Designing a minibinder against LAIR-2

How does one small protein satisfy both a greasy helix and a patch where aromatic rings mix with polar groups? The first calls for close hydrophobic packing, the second for well-placed hydrogen bonds as well. That is the problem posed by this site on leukocyte-associated immunoglobulin-like receptor 2 (LAIR-2), from Catarrhini.

Target sequence: MSPHLTALLGLVLCLAQTIHTQEGALPRPSISAEPGTVISPGSHVTFMCRGPVGVQTFRLEREDRAKYKDSYNVFRLGPSESEARFHIDSVSEGNAGLYRCLYYKPPGWSEHSDFLELLVKESSGGPDSPDTEPGSSAGTVPGTEASGFDAP

Starting binder, 91 residues long: DEEIEKLIFKIVYINLRQQISQNQEHYNAVKRRREEEEEEGEDDEEERRRIEEMLEQNRRQQQQLQLQLFLFYLVVFLYFLEEEEEEEEEQ

Computed backbone of the complex, before any changes:
């Protein structure tokens, strides 16, 4: 058998293996935030990154800085979906910006999610009722890696 | 045909190197997380077990990828060796 044909067959099999792994494994993640994307200073926010089952790590990134935080606490939401949570206990102006996430599922990283913008808006002017916010809700965060992008 | 074959070689090589690099980067990140937990004295047995399983799985994955890269080099070497033999026979 010609070594040329053997080499080509080997490459085709290797390529098919690589494509098969990628095609079945890496749908694009999504990102969202609770209670929303406009947060008062001193309030909390939780980012959620969602992807398929089998994820080892979710990574939250900021567009304007070369910082990231990893979460290894992956929660299964259903037969084909998982998520990680990234919590900021007390939001400041430094937390405002564009966030996105991706995940690692062996042997590779997914593409990034869409960007999600966090806006930090001071209470301005109005006689709103800021004491109607329940000050006790900050303790409901389930994950331990929520301290990613803030100094808790 | 020959240009197509060389392009296929390049694509496979790039994909293999990318997978090797991505697995190594992730392994290093998980290892750093484990070291940080040891320094903080935190001891969640279930999380530690998960991290150790992840490190072992990623190490084995890296070994398999390195073997695939070695076999790729061998296949490419045999391809070019056979190409030279065909040229000599045609002369």
């Amino acid at each position: 058998m010609s070594p040329h044909l053997t080499a080509l067959l080997g490459l085709v099999l290797c390529l098919a293996q690589t494509i098969h792994t990628q095609e079945g494994a890496l749908p694009r993640p999504s990102i969202s935030a609770e209670p929303g994307t406009v947060i008062s200073p001193g309030s909390h926010v939780t980012f959620m990154c969602r992807g398929p089952v089998g994820v080892q790590t979710f990574r939250l990134e900021r567009e304007d800085r070369a910082k990231y935080k990893d979460s290894y606490n992956v929660f299964r939401l259903g037969p084909s979906e998982s998520e990680a949570r990234f919590h900021i206990d007390s939001v400041s102006e430094g937390n405002a910006g564009l966030y996105r996430c991706l995940y690692y599922k062996p042997p590779g990283w997914s593409e990034h999610s869409d960007f999600l913008e966090l806006l930090v808006k001071e209470s301005s002017g109005g006689p709103d009722s800021p004491d109607t916010e329940p000050g006790s809700s900050a303790g409901t965060v389930p994950g331990t890696e929520a301290s990613g992008f803030d100094a808790p | 045909d020959e240009e197509i074959e060389k392009l296929i070689f390049k694509i496979v090589y790039i994909n293999l190197r990318q997978q090797i690099s991505q697995n190594q980067e992730h392994y290093n990140a998980v290892k750093r997380r484990r070291e940080e937990e040891e320094e903080e004295g935190e001891d969640d047995e279930e999380e530690r077990r998960r991290i150790e399983e992840m490190l072992e799985q990623n190490r084995r994955q890296q070994q398999q990828l390195q073997l695939q890269l070695f076999l790729f080099y061998l296949v490419v070497f045999l391809y070019f060796l056979e190409e030279e033999e065909e040229e000599e026979e045609e002369q």

Every structure here, and every verdict on binding, is computed rather than measured. Swaps are always in the binder, which meets the target with two helices. Each variant is built from and compared with the reference, the best design so far.

1. Which direction does predicted binding move with E25Y/R33L, written E25->Y/R33->L from here on? Result: sharply downward. In the reference, E25 on the first helix forms a salt bridge with target R59 and a hydrogen bond to target W109, while R33 lies against target Y72. Tyrosine cannot supply that charge, which may matter, but the variant has no reliable placement to inspect.

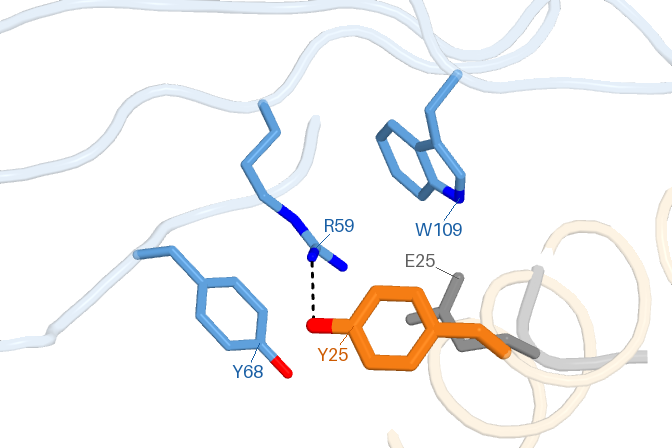
E25->Y beside target R59, Y68 and W109, with the old side chain gray, the new one orange and target residues blue. Throughout, dashed lines are the polar contacts of just the one model drawn; some don't hold up in repeat predictions, and the text doesn't count them.

2. Is E25->W/R50->F/Q61->M a favourable change? Result: no, it is predicted to be strongly unfavourable. The E25 charge goes again. On the second helix, R50 had only grazed target Y72, and Q61 had rested on target P107. All three replacements are more hydrophobic, but with the binding mode uncertain, none can be singled out.

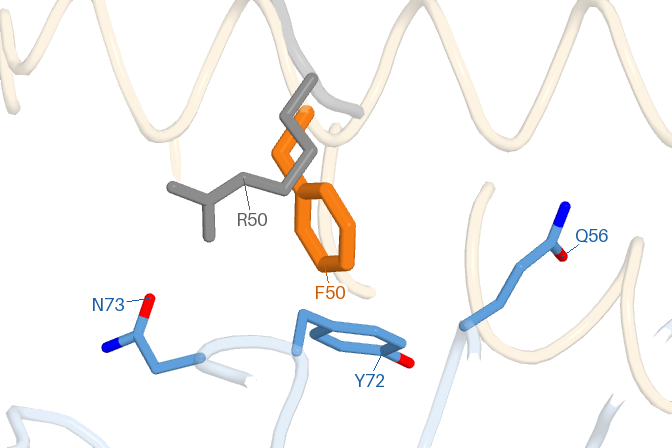
R50->F, laid onto the reference pose, with target Q56, Y72 and N73.

3. How does Q19->V/H26->W/Y79->F fare against the reference? Result: far worse in the prediction. Binder H26 nestles among target Q56, T57, Y104 and W109 and hydrogen-bonds to T57, so tryptophan may be too bulky there. Binder Q19 and Y79 had touched target P107 and H4, respectively. The new contacts cannot be modelled with confidence.

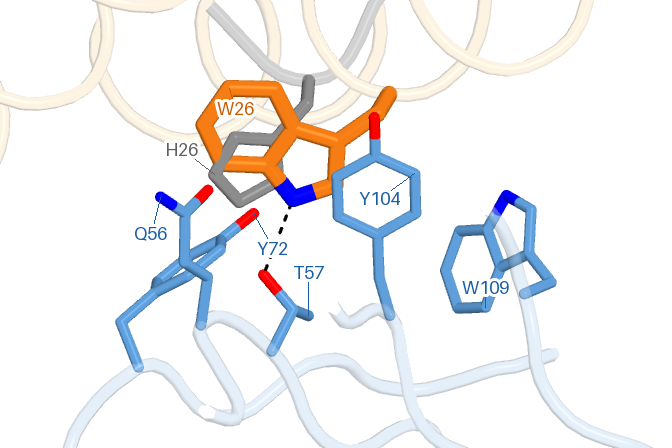
H26->W among target Q56, T57, Y104 and W109.

4. Where does Q22->I/H26->M take binding? Result: steeply downward, by computation. Binder Q22 had leaned on target W109 and hydrogen-bonded to its backbone. Isoleucine cannot make that bond, and methionine is a poor substitute for histidine's bond to target T57. Losing both could explain why no dependable pose emerges.

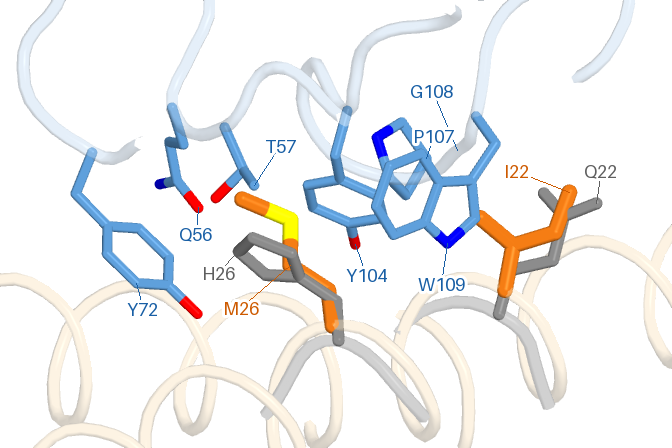
Q22->I/H26->M, laid onto the reference pose, with target T57, Y104 and W109.

5. Would you call V12->L/Q19->V/Q22->I favourable? Result: no, predicted binding is worse. L12 loses the hold that valine had on target L11 and L15. V19 still meets target P107, but I22 only skims target W109 and its neighbours. The binder shifts, and E25 loses its bonds to target R59 and W109. Greasier side chains need not pack better.

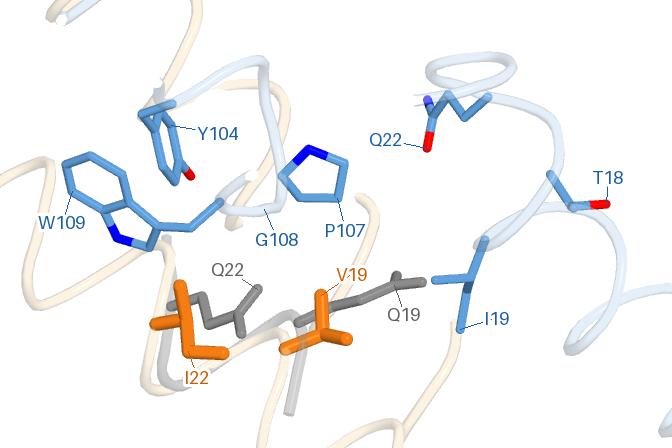
Q19->V/Q22->I near target Y104, P107, G108 and W109.

6. How does F9->D/I11->V compare? Result: it is predicted to fare about equally. F9, on the first helix, had touched target L11, and I11 had brushed target L15. Neither replacement keeps a steady contact, so those interactions seem to contribute little in this pose. The reference stays.

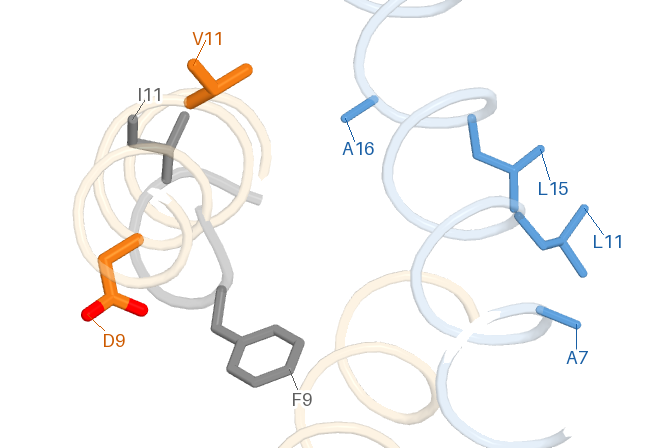
F9->D/I11->V beside target L11 and L15.

7. Which way does binding go with Q22->V/H26->G/R33->K? Result: far downward in the model, with no trustworthy placement. Valine cannot hydrogen-bond to the backbone of target W109, and glycine removes the ring that sat by target T57, while also tending to weaken helices. Lysine keeps the charge of R33, which lay against target Y72.

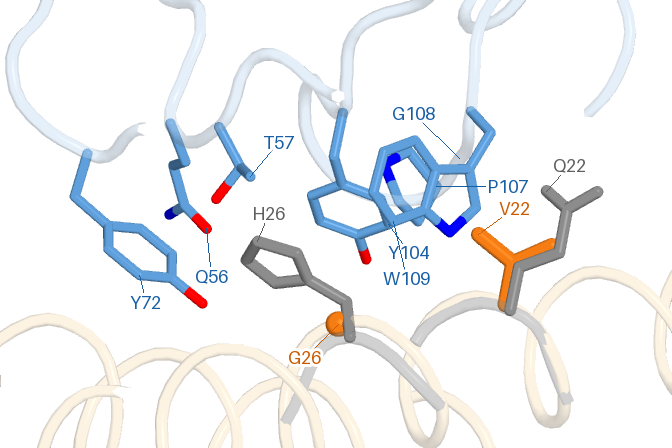
Q22->V/H26->G, laid onto the reference pose, with target T57, Y104 and W109.

8. Is N15->R/R32->K a favourable change? Result: yes, it is predicted to be, and it becomes the reference. Binder N15 had touched target T18. The longer arginine lies along target I19 and forms a salt bridge with target E23. K32 has no steady partner, where R32 had grazed target Y68. Elsewhere, binder F9, Q19 and F72 gain contacts with target L9, Q22 and L15, respectively. The salt bridge is a plausible cause, although the swaps are not tested separately.

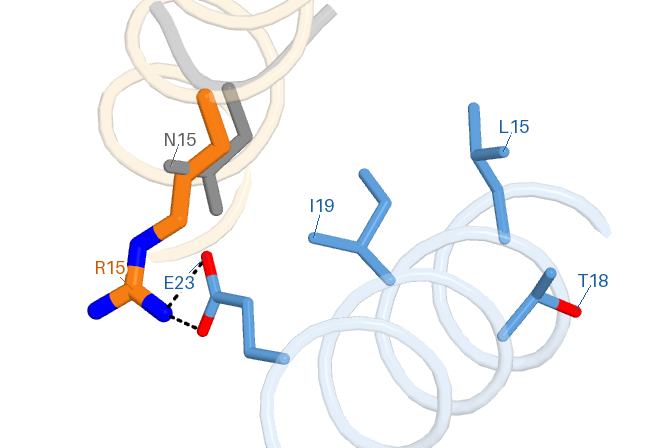
N15->R with target T18, I19 and E23.

9. How does R50->N/M54->I/V75->M fare? Result: better by prediction, so all three second-helix swaps are carried forward. N50 keeps arginine's contact with target Y72 and hydrogen bond to target N73, and adds a bond to the Y72 backbone. I54 meets target Q56 and Y72, as methionine did. Position 75 moves from target L8 and L11 to L11 and V12. Binder E47 also gains target Y72, while binder L65 leaves target P107. The extra hydrogen bond and flexible M75 may both help.

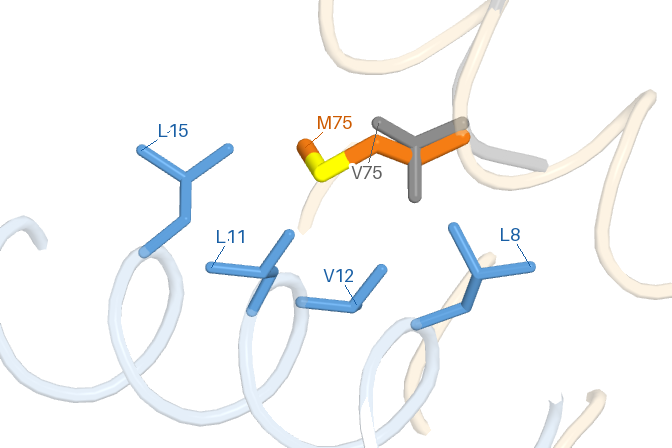
V75->M against target L8, L11 and V12.

10. In which direction does E25->Y/H26->L move binding? Result: a long way downward, as computed, and the pose becomes uncertain. By now E25 is only loosely in touch with target R59 and W109, whereas H26 retains its packing and its bond to target T57. Suspicion therefore falls more on leucine, which cannot make that bond.

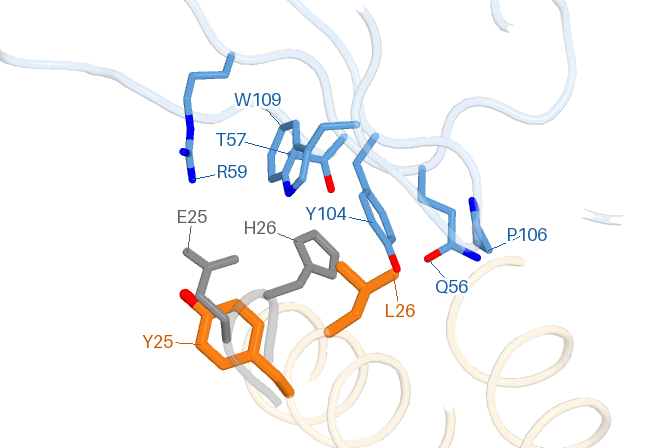
E25->Y/H26->L near target T57, R59, Y104 and W109.

11. Does E5->V/Q61->M count as favourable? Result: it is predicted to be neutral, and the reference stays. V5 touches target L9, as glutamate did. M61 firms up a faint contact with target P107, which binder L65 also regains. However, binder F9 loses target L9, and N50 stops packing against target Y72. Gains and losses may cancel.

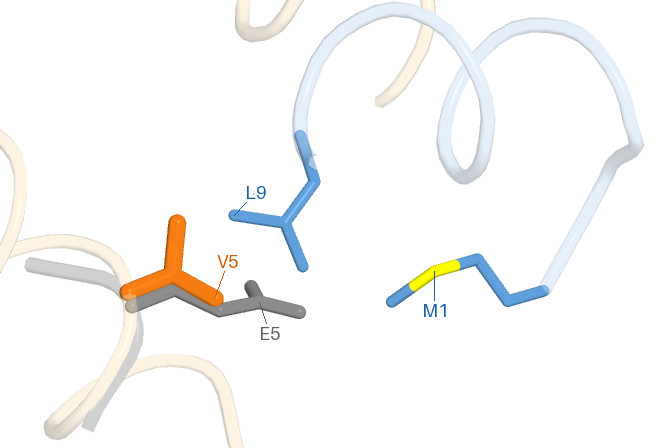
E5->V beside target M1 and L9.

12. How does E25->D/M75->F compare? Result: it fares worse in the prediction. The shorter D25 keeps the charge but loses the faint contacts with target R59 and W109. F75 exchanges target L11 for L8 while keeping V12. Binder E5, I8 and F9 lose contacts with target L9 and L13, so the rigid ring may disturb how the helices meet.

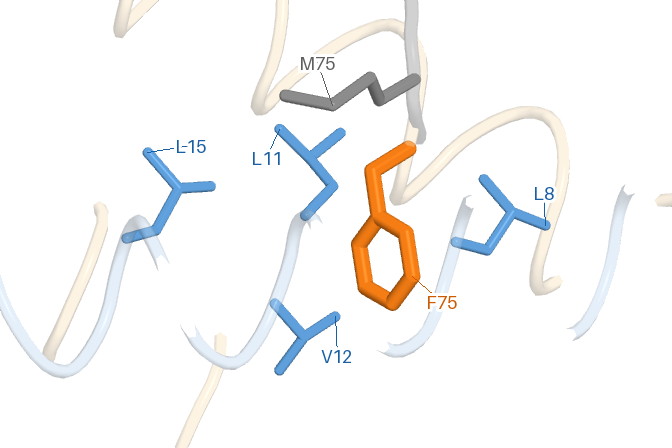
M75->F among target L8, L11, V12 and L15.

13. Which way does F9->Q/E46->H/E47->N send binding? Result: downward, the model predicts. Q9 gives up phenylalanine's contacts with target L9 and V12. N47 only skims target Y72, where glutamate lay against it, and position 46 remains marginal beside target N73. Binder Q61 gains target P107, but E5 and I8 lose contacts and R15 loses its salt bridge. F9 was replaceable earlier, but may matter more in this pose.

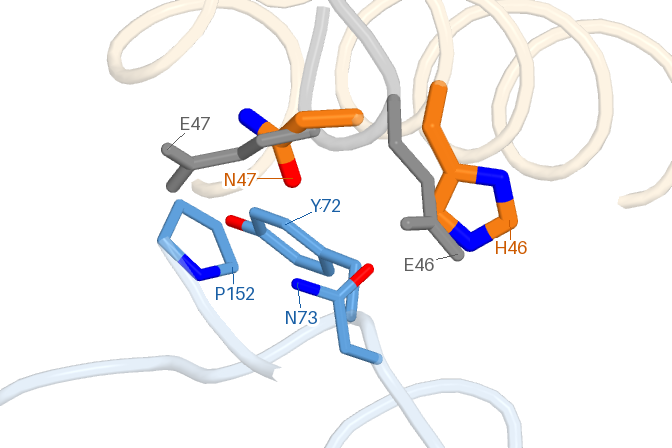
E46->H/E47->N near target Y72 and N73.

14. Is Q68->K/E83->A favourable? Result: neither favourable nor harmful, by prediction. Position 68 trades a glancing contact with target L15 for one with target Q22. A83 settles against target L5, which glutamate had hardly reached, while N50 loses its packing against target Y72. These second-helix positions appear peripheral, and the reference stays.

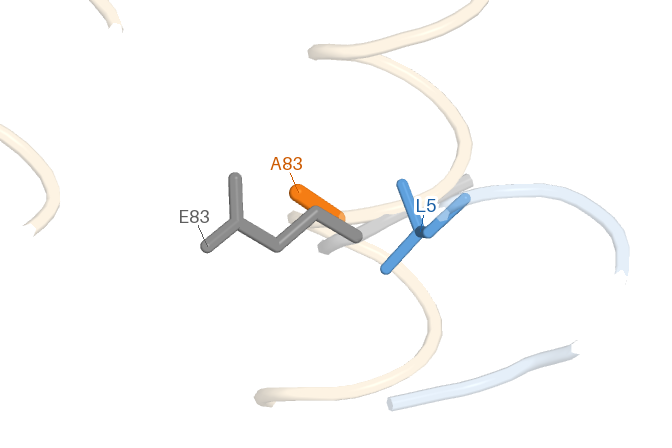
E83->A beside target L5.

15. How does H26->M/N58->I fare? Result: far worse in the prediction, with no credible pose. Binder H26 had hydrogen-bonded to target T57, and N58, on the second helix, to target Q56. Two hydrophobic swaps probably leave these neighbouring polar groups poorly partnered.

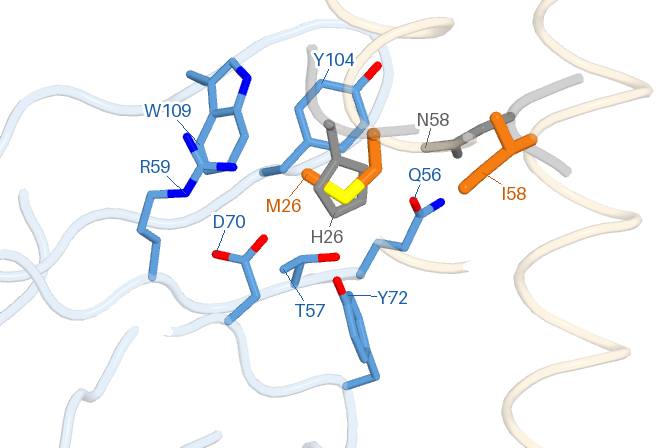
H26->M/N58->I near target Q56, T57, Y104 and W109.

The best design overall is variant 9, which carries N15->R/R32->K/R50->N/M54->I/V75->M. It is predicted to bind far better than the start, with a confidently modelled interface.

Final sequence: DEEIEKLIFKIVYIRLRQQISQNQEHYNAVKKRREEEEEEGEDDEEERRNIEEILEQNRRQQQQLQLQLFLFYLMVFLYFLEEEEEEEEEQ

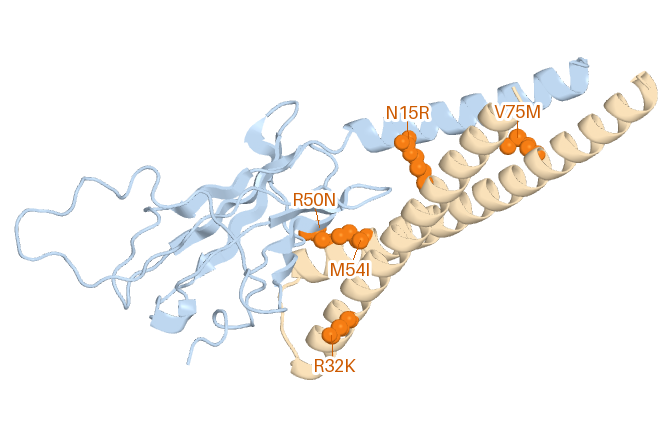
The final complex, with the target pale blue, the binder pale orange and side chains that differ from the start as orange spheres.

So what does this target want? Along its helix, the predictions favor hydrophobic side chains from binder I8, F9, V12, L16, F72, M75 and Y79, with a long, positive R15 reaching target E23. Around target Y72, they favor packing from binder V30, R33, E47, I51 and I54, with N50 hydrogen-bonding to the target's backbone.

Across the strands and nearby loop, they favor polar partners: binder Q22 for the backbone of target W109, N23 for target Y104, H26 for target T57, and Q57 and N58 for target Q56. Every variant that replaces binder Q22, E25 or H26 is predicted to be worse, and far worse whenever H26 goes, although none of these swaps is tested alone. Above all, the predictions argue against trading this polar group of residues for hydrophobic side chains.